Editing a Nanobody Against a Cyclodeaminase/Cyclohydrolase Family Protein

The nanobody in this study covered a helical, glutamate-rich surface of a cyclodeaminase/cyclohydrolase family protein from Halomonadaceae. Small nonpolar residues and an arginine lay among the acidic side chains. All structures and binding outcomes described here were computed from models, and none was measured.

Target sequence: MNPVKSVWDMSLETFREVTRTRGTPGCGAVAAVTADLGLALVLKGLGLSQAKAEKKGDETAPHQALIERGEALLEALVEHAQEDVEAFEAYMAASKQVEEDTNRDLQAAVSRINRVPLAIAEVCNDALALSIKALPLTVDYLQSDIRAGGRLLHGGLSAVLLSVDANLSSIEDREEQTRLAKSRRGFQQEADRQLANLEARE

Starting nanobody sequence: QVQLVESGGGLVRPGGSLRLSCAASGSTPNVIANGWYRQAPGKQRELVARIGQLGRAKYADSVKGRFTISRDNAKNAVYLQMNSLKPEDTAVYYCNAIGLSLDGGDYWGQGTQVTVSS

Predicted structure:
């Protein structure tokens, strides 16, 4: 058996196969990886456009500001993809303990498995906002990468929020359940609004 | 509001070491990463190092192996250990906190001067 590795140490072929056959990586990890690659396309468009502007002697401070933020978001999605796997493994470990009382470590594990997907969704929405700002700074032939990246970010957000939905029934605290359901609807609505904005510039 | 205050800058000879500290105070927003940037006279600000909430660090190529970023969550502080300093490391060093939010923005300190000179 191979040592435990980060999802980012796998080949794409291995990641695809374990996703198909194992309980983890699951929806959240796959969504985060998908969103991360979408954001990479956005940053490609910005970075190449910045280089062109710099060679012409044009102002590049707007490109640089977006690239710096985008790189932080990119790394956040790297961390969240791995955290989603680890949260699931902790949940599975906690759920194997023979306990009739739900007050043990299980409720902490349930909270963790919902927190990570919401963090992924929040990063995706920030990255969507960034993509909208990136479009006018991006040379024409790379604007399709910005738009494709935005669609992947929206898709990743939409997918990861389904894992929140799937986990809502495990939450015993009804106020918390209601708050999470409201939060996930809000994230989806904002993502839909931002994608529509991005597409309106086509 | 979050206030970031750098300390630990100064004058050092080539080959020497400095440890920069960044203390955060006030209400902390949802922060995804902390970083150190530097700006030499006449140059653009550049990333030196960044650390995520789960401890993943990235470094500029020019400082890999010489600089280490770390965070102490209990003290709400971020550090940059700078070893094997070179004259080209001379710059004003800024710490930042990179926030998530619809209102989001980066929070920056006022900067601390690092001078590497014989």
């Amino acid at each position: 058996m191979n040592p435990v590795k980060s999802v980012w140490d796998m080949s794409l072929e291995t990641f695809r196969e374990v996703t198909r056959t194992r309980g983890t990586p699951g929806c959240g990890a796959v969504a985060a990886v998908t969103a991360d690659l979408g954001l990479a396309l956005v940053l490609k468009g910005l970075g190449l456009s910045q280089a062109k502007a710099e060679k012409k002697g044009d102002e590049t401070a707007p490109h640089q500001a977006l690239i710096e933020r985008g790189e932080a978001l990119l790394e956040a999605l790297v961390e969240h993809a791995q955290e989603d796997v680890e949260a699931f493994e902790a949940y599975m470990a906690a759920s194997k303990q023979v306990e009739e009382d739900t007050n043990r470590d299980l409720q902490a594990a349930v909270s963790r498995i919902n927190r990570v997907p919401l963090a992924i969704a929040e990063v995706c929405n920030d990255a969507l906002a960034l993509s909208i700002k990136a479009l006018p700074l991006t040379v024409d032939y790379l604007q399709s990468d910005i738009r494709a990246g935005g669609r992947l970010l929206h898709g990743g957000l939409s997918a990861v929020l389904l894992s929140v939905d799937a986990n809502l029934s495990s939450i015993e605290d009804r106020e918390e359940q209601t708050r999470l359901a409201k939060s996930r609807r809000g994230f989806q609505q904002e993502a839909d609004r931002q994608l529509a904005n991005l597409e309106a510039r086509e | 509001q979050v206030q970031l205050v750098e300390s630990g800058g100064g004058l050092v000879r080539p080959g020497g070491s400095l440890r920069l500290s960044c203390a955060a105070s006030g209400s902390t927003p949802n922060v995804i990463a902390n970083g150190w940037y530097r700006q030499a006279p006449g140059k653009q600000r550049e990333l030196v190092a960044r650390i995520g909430q789960l401890g993943r660090a990235k470094y500029a190529d020019s400082v890999k192996g010489r600089f280490t970023i770390s965070r102490d969550n209990a003290k709400n502080a971020v550090y940059l250990q700078m070893n094997s300093l070179k004259p080209e490391d001379t710059a004003v060093y800024y710490c930042n906190a990179i926030g998530l939010s619809l209102d989001g923005g980066d929070y920056w300190g006022q900067g601390t001067q690092v001078t590497v000179s014989s």

Residues are numbered sequentially along each chain, without an antibody numbering scheme. In the starting model, the binder's CDR1 rested against the target's Ala72, Leu73 and Ala76, while CDR2 followed the same helix from Glu71 to Glu83. CDR3 reached from the target's Arg69 across to Glu122, Val123 and Asp126. Each design made one edit to the reference, the best design up to that point, which was initially the starting nanobody.

1. The L102E edit in CDR3 left predicted binding about the same. The binder's Leu102 had only grazed the target's Glu190, and glutamate made no lasting contact. With so little interaction to lose, the position apparently tolerated a negative charge. The reference was retained.

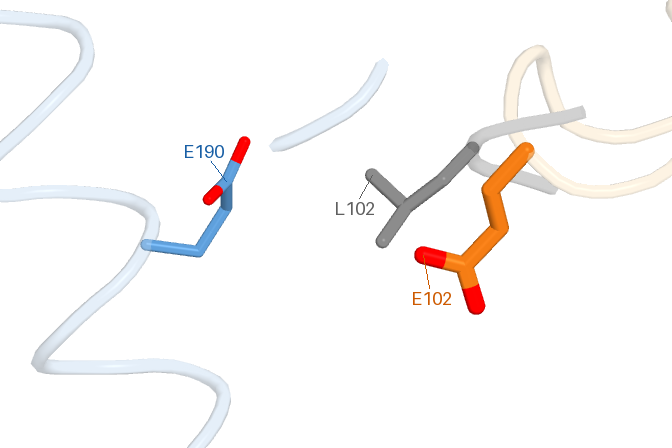
L102E is shown with the target's Glu190, with the old side chain in gray, the new one in orange and the target in blue. Throughout, dashed lines are the polar contacts of just the one model drawn; the text follows the consensus of the predictions, so the two can differ.

2. With G52N in CDR2, predicted binding was weaker. Glycine had lain at the edge of the target's Glu79, whereas asparagine brushed Glu75. The binder's Gln53 and Leu54 lost their backbone hydrogen bonds to Glu79, and Leu54 left Glu83. New bonds from the binder's Tyr37 and Arg50 to the target's Glu68 and Glu71, respectively, did not compensate. Adding a side chain probably disturbed the seating of the loop, and the edit was dropped.

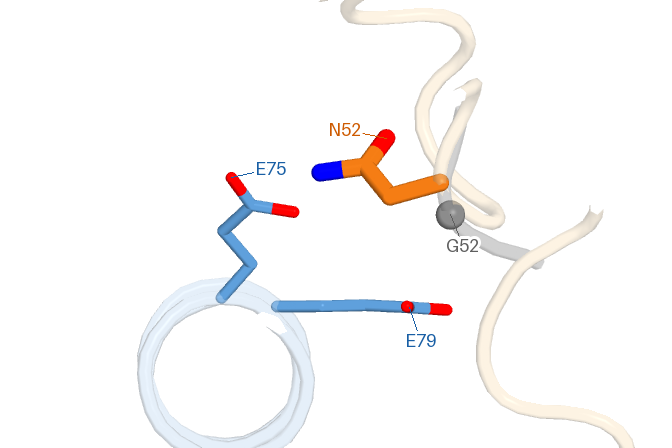
G52N is shown with the target's Glu75 and Glu79.

3. The modelled interface deteriorated with L54P in CDR2. Leucine had lain against the target's Glu79 and Glu83 and formed a backbone hydrogen bond to Glu79. Proline kept only the packing against Glu79, and the binder's Gln53 and Arg56 also lost their backbone bonds to that residue, although its Tyr37 gained a hydrogen bond to the target's Glu68. Proline has no amide hydrogen and restricts the backbone, which likely made it a poor fit for a loop that bound through its main chain. Leucine stayed.

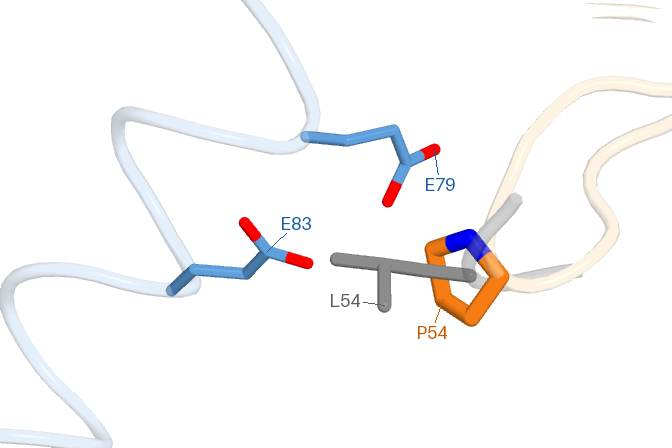
L54P is shown with the target's Glu79 and Glu83.

4. Computed binding went down sharply with R50Y in CDR2. Arginine had extended over the target's Glu71 and Ala72, but the tyrosine design could not be placed reliably on the target. A rigid, neutral ring may have suited this acidic stretch less well than a flexible, positive chain. The edit was discarded.

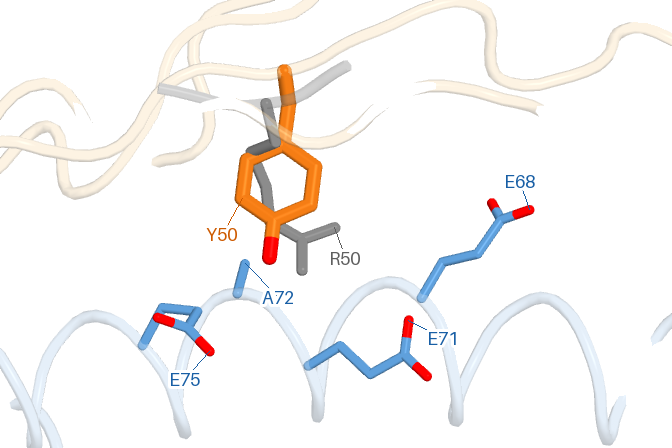
R50Y is shown with the target's Glu68, Glu71, Ala72 and Glu75.

5. L100D in CDR3 produced little change in predicted affinity. Leucine had touched the target's Glu122, Val123 and Asp126, while aspartate touched only Glu122, bringing two negative charges together. Elsewhere, the binder's Ile98 gained contact with the target's Arg69, and its Ile32 lost contact with Ala72. These contacts did not readily explain the tolerance, and the reference stood.

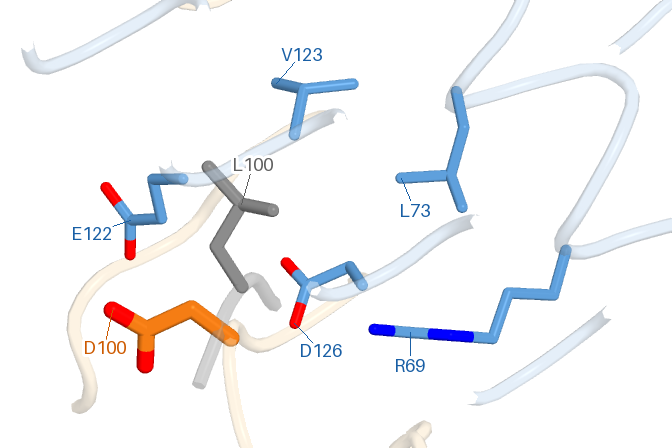
L100D is shown with the target's Arg69, Leu73, Glu122, Val123 and Asp126.

6. The R50K design was inferior by the score. In place of arginine's packing against the target's Glu71 and Ala72, lysine formed a salt bridge with Glu75, and the nanobody shifted. The binder's Gln53 found the target's His80, Ala119 and Glu122, but both it and Leu54 lost their backbone bonds to Glu79, and the binder's Ile32 left Ala72. Together with the tyrosine result, this suggested that arginine's reach and shape mattered, since positive charge alone was insufficient. Arginine was kept.

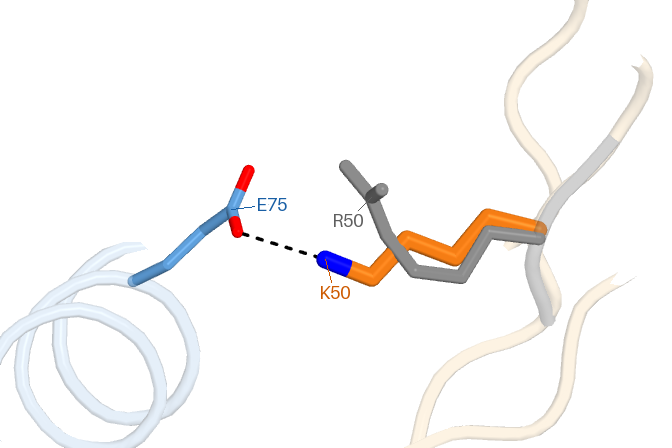
R50K is shown with the target's Glu75, with the old binder superimposed on the new pose.

7. I32W in CDR1 made predicted binding much weaker. Isoleucine had fitted against the target's Ala72, Leu73 and Ala76, a nonpolar patch among the charges. With tryptophan, the model gave no dependable binding arrangement, possibly because the broad indole ring could not fit where the helix approached so closely. The reference was unchanged.

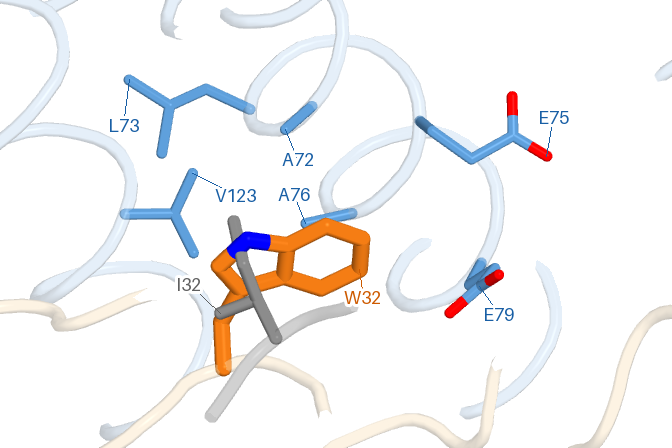
I32W is shown with the target's Ala72, Leu73, Glu75, Ala76, Glu79 and Val123.

8. Predicted affinity decreased greatly with G52E. Glycine had made only marginal contact with the target's Glu79, yet its replacement left the nanobody's position uncertain. Crowding could account for both this result and the asparagine result, with repulsion from the target's glutamates perhaps adding to the penalty here. Glycine was retained.

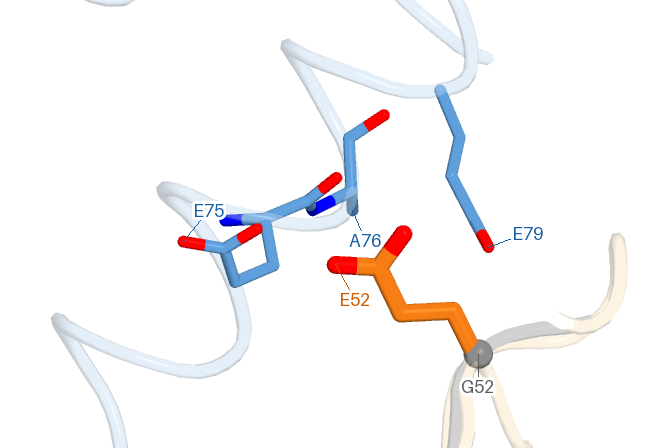
G52E is shown with the target's Glu75, Ala76 and Glu79, with the variant superimposed on the reference pose.

9. The modelled interface deteriorated severely with R56G in CDR2. Arginine had formed a salt bridge with the target's Glu75, lain along Val78 and Glu79, and bonded to Glu79 through its backbone. The glycine design yielded no trustworthy complex and was set aside. Glycine both removes the side chain and loosens the backbone, and this design alone could not separate the two effects.

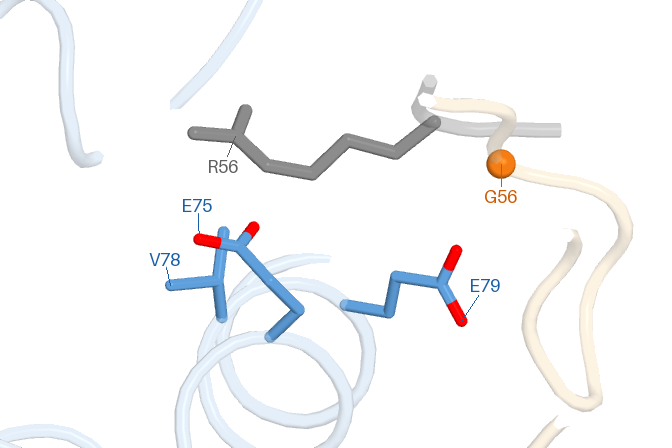
R56G is shown with the target's Glu75, Val78 and Glu79.

10. Computed binding held roughly steady with L102W. Leucine's faint contact with the target's Glu190 gave way to an equally faint one between tryptophan and Glu122. The large ring apparently found little surface to cover, and it was not carried forward.

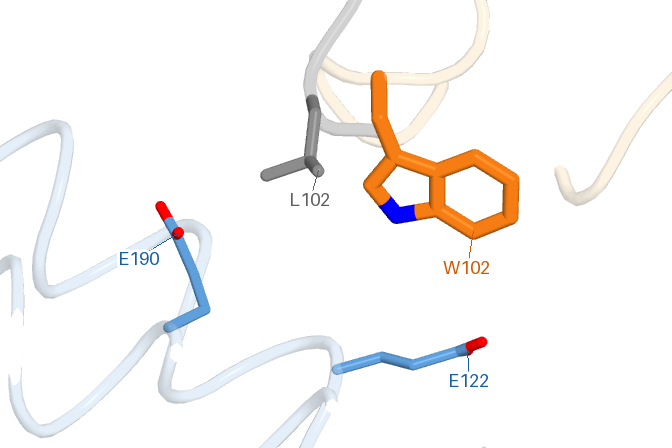
L102W is shown with the target's Glu122 and Glu190.

11. The G55E design, edited in CDR2, was comparable to the reference by the score. Both glycine and glutamate only skimmed the target's Glu79. The binder's Leu54 lost contact with Glu83 and its Arg56 lost the backbone bond to Glu79, while its Leu102 settled against the target's Glu122 and Phe187. These changes may have offset one another, and position 55 seemed to have more room than position 52. The reference stood.

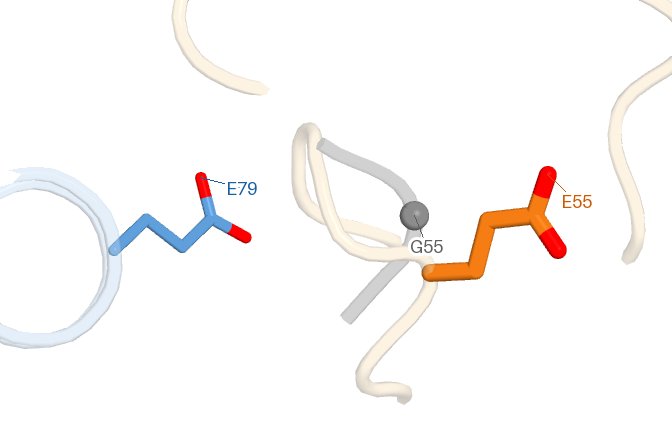
G55E is shown with the target's Glu79.

12. With R56S, predicted affinity was essentially unchanged. Serine gave up arginine's salt bridge to the target's Glu75 and its contact with Val78, but preserved both the packing and the backbone bond at Glu79. The salt bridge therefore appeared dispensable, and the earlier glycine result more likely reflected a looser loop or lost support at Glu79. Arginine remained in the reference.

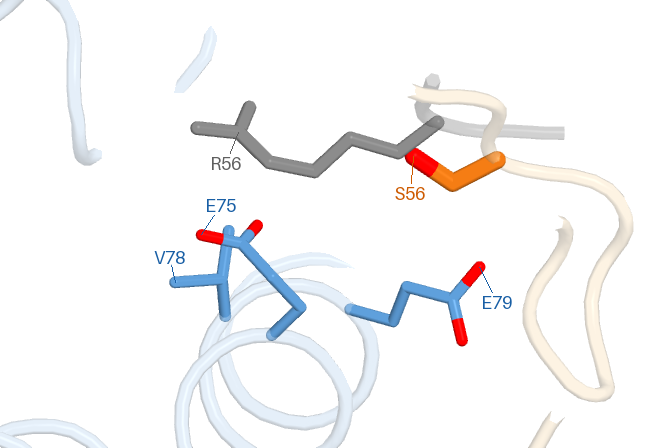
R56S is shown with the target's Glu75, Val78 and Glu79.

13. Computed binding went down steeply with I32F. As with tryptophan, the model no longer settled on a credible complex, whereas isoleucine had sat against the target's Ala72, Leu73 and Ala76. Both aromatic residues were hydrophobic, so size and shape were the probable obstacles. Isoleucine was kept.

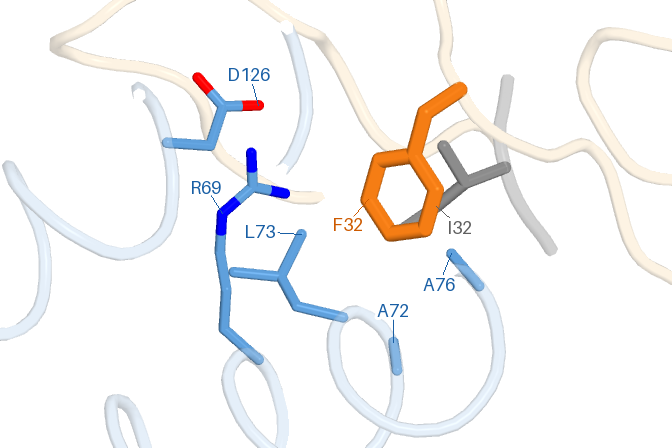
I32F is shown with the target's Arg69, Ala72, Leu73, Ala76 and Asp126.

14. L102F made no appreciable difference to the modelled interface. Phenylalanine brushed the target's Glu122, much as leucine had brushed Glu190. An acid and two aromatics had now given similar results, as would be expected at the margin of an interface. The edit was not adopted.

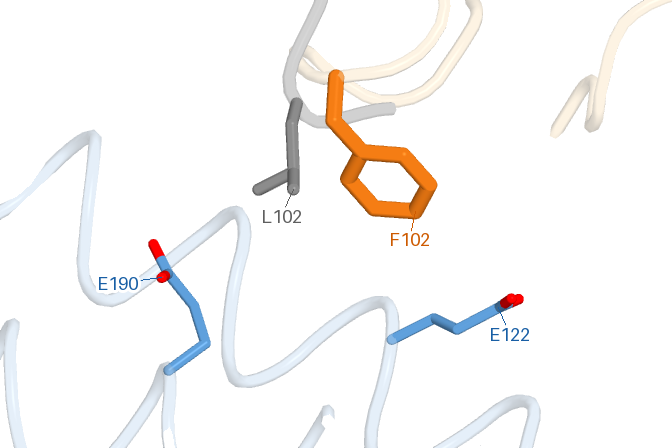
L102F is shown with the target's Glu122 and Glu190.

15. Predicted binding was stronger with S101G in CDR3. Glycine preserved serine's backbone hydrogen bond to the target's Asp126. Meanwhile, the binder's Ile98 drew back from the target's Ala72, and its Asp106 lost a salt bridge with Arg69, so the contacts did not explain the gain. Glycine may have allowed the loop a less strained conformation. This design became the reference.

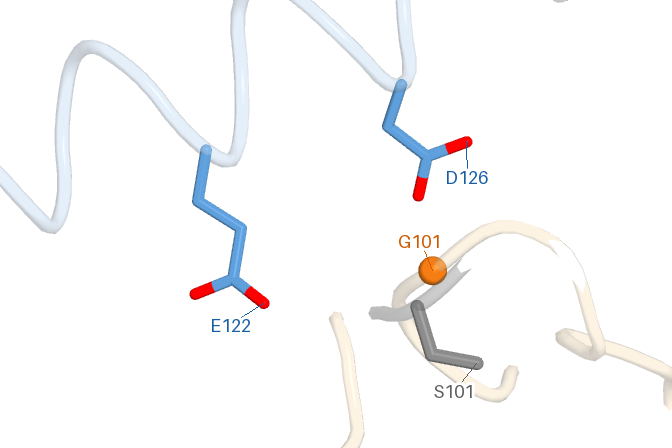
S101G is shown with the target's Glu122 and Asp126.

16. Predicted affinity increased greatly when I98F was added in CDR3. In the reference, isoleucine had scarcely reached the target's Arg69 and Ala72, but phenylalanine lay against both and against Glu68. The binder's framework also engaged Glu68, through packing by Tyr37 and a salt bridge from Arg45. Its Asp106 regained the salt bridge to Arg69, although its Arg56 lost contact with the target's Val78. The ring probably filled an underused space, covering alanine and the nonpolar stems of the charged residues. The new reference carried both S101G and I98F.

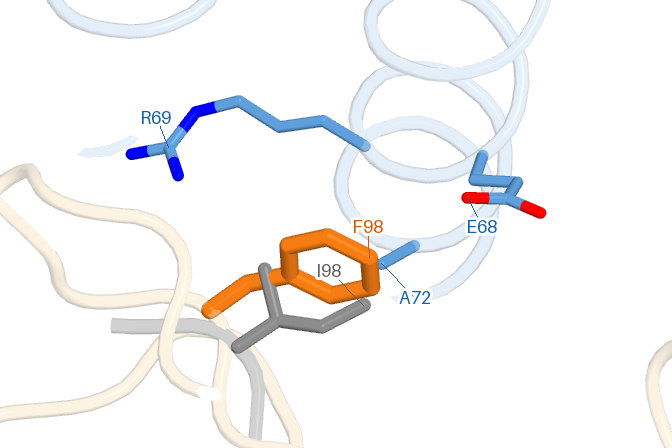
I98F is shown with the target's Glu68, Arg69 and Ala72.

17. The G52Y design was far inferior to this reference by the score. Tyrosine pressed against the target's Ala72 and Glu75, where glycine had only bordered Glu79. However, the binder's Arg50 lost contact with Ala72, its Leu54 left the target's His80, and its Gly55 lost a backbone bond to Glu79. Like the other replacements here, tyrosine probably kept CDR2 from lying close to the helix. The edit was dropped.

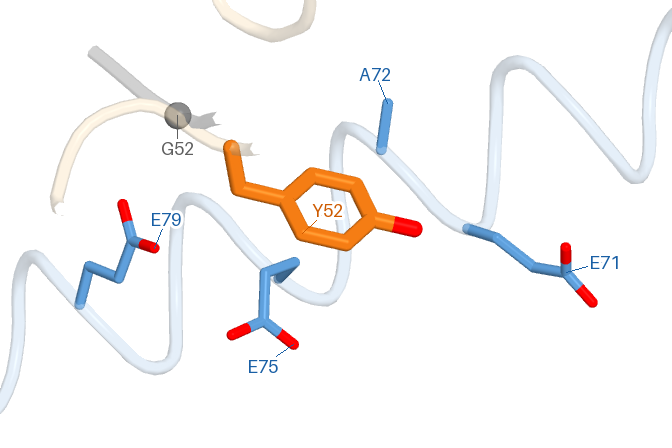
G52Y is shown with the target's Glu71, Ala72, Glu75 and Glu79.

18. With L100T, computed binding went down. Threonine maintained leucine's contacts with the target's Glu122 and Asp126 but did not reach Val123. That loss was an incomplete explanation, because aspartate had also missed Val123 without a clear penalty. The two edits were made on different references, so the position may have become more sensitive after CDR3 changed. Leucine was retained.

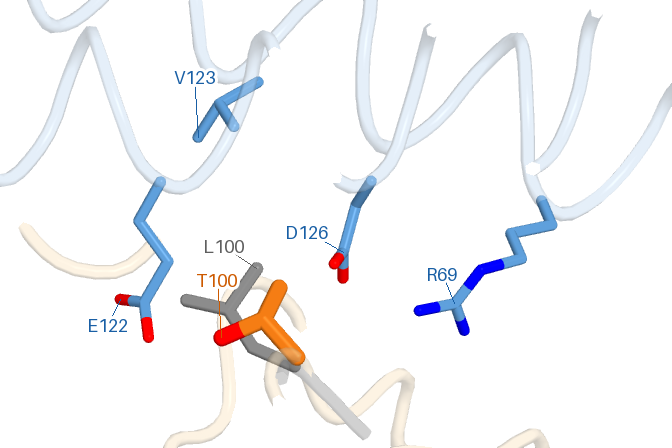
L100T is shown with the target's Arg69, Glu122, Val123 and Asp126.

The best design overall was design 16, which combined S101G and I98F. Its interface was modelled with confidence, and its predicted binding was much stronger than that of the starting nanobody.

Final nanobody sequence: QVQLVESGGGLVRPGGSLRLSCAASGSTPNVIANGWYRQAPGKQRELVARIGQLGRAKYADSVKGRFTISRDNAKNAVYLQMNSLKPEDTAVYYCNAFGLGLDGGDYWGQGTQVTVSS

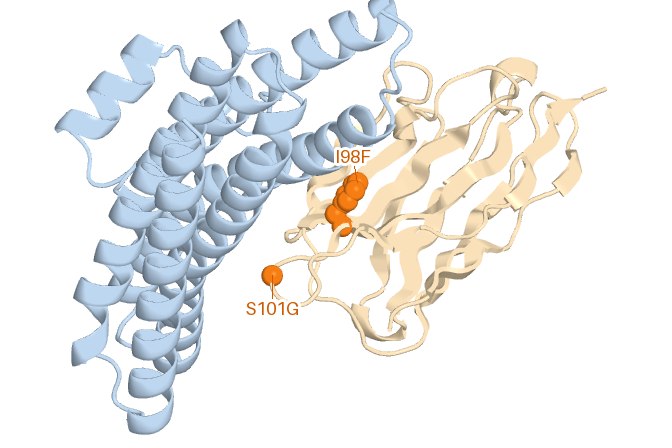
The whole final complex is shown with the target in pale blue, the binder in pale orange and the side chains that differ from the start as orange spheres.

Against this target, the predictions favored a close fit along the helix bearing Glu68 to Glu83. At binder position 98, they favored a phenylalanine ring over the target's Glu68, Arg69 and Ala72, supported by the binder's Tyr37, Arg45 and Trp108 at Glu68 and its Asp106 at Arg69. Position 32 called for a compact aliphatic side chain against the target's Ala72 and Leu73, and position 50 for arginine over Glu71 and Ala72. In CDR2, Gly52 appeared to let the backbone of residues 53 to 56 bond to the target's Glu79, while the binder's Lys58 paired with Glu75. In CDR3, leucine at 100 and glycine at 101 were the preferred combination beside the target's Glu122, Val123 and Asp126.

The predictions disfavored aromatics at binder position 32, tyrosine or lysine at 50, every side chain tried at 52, proline at 54, glycine at 56 and, in the final CDR3, threonine at 100. Position 102 accepted varied side chains, 55 accepted glutamate and 56 accepted serine, all without a predicted gain. Despite the acidity of this surface, shape and backbone hydrogen bonding appeared to matter more than charge alone.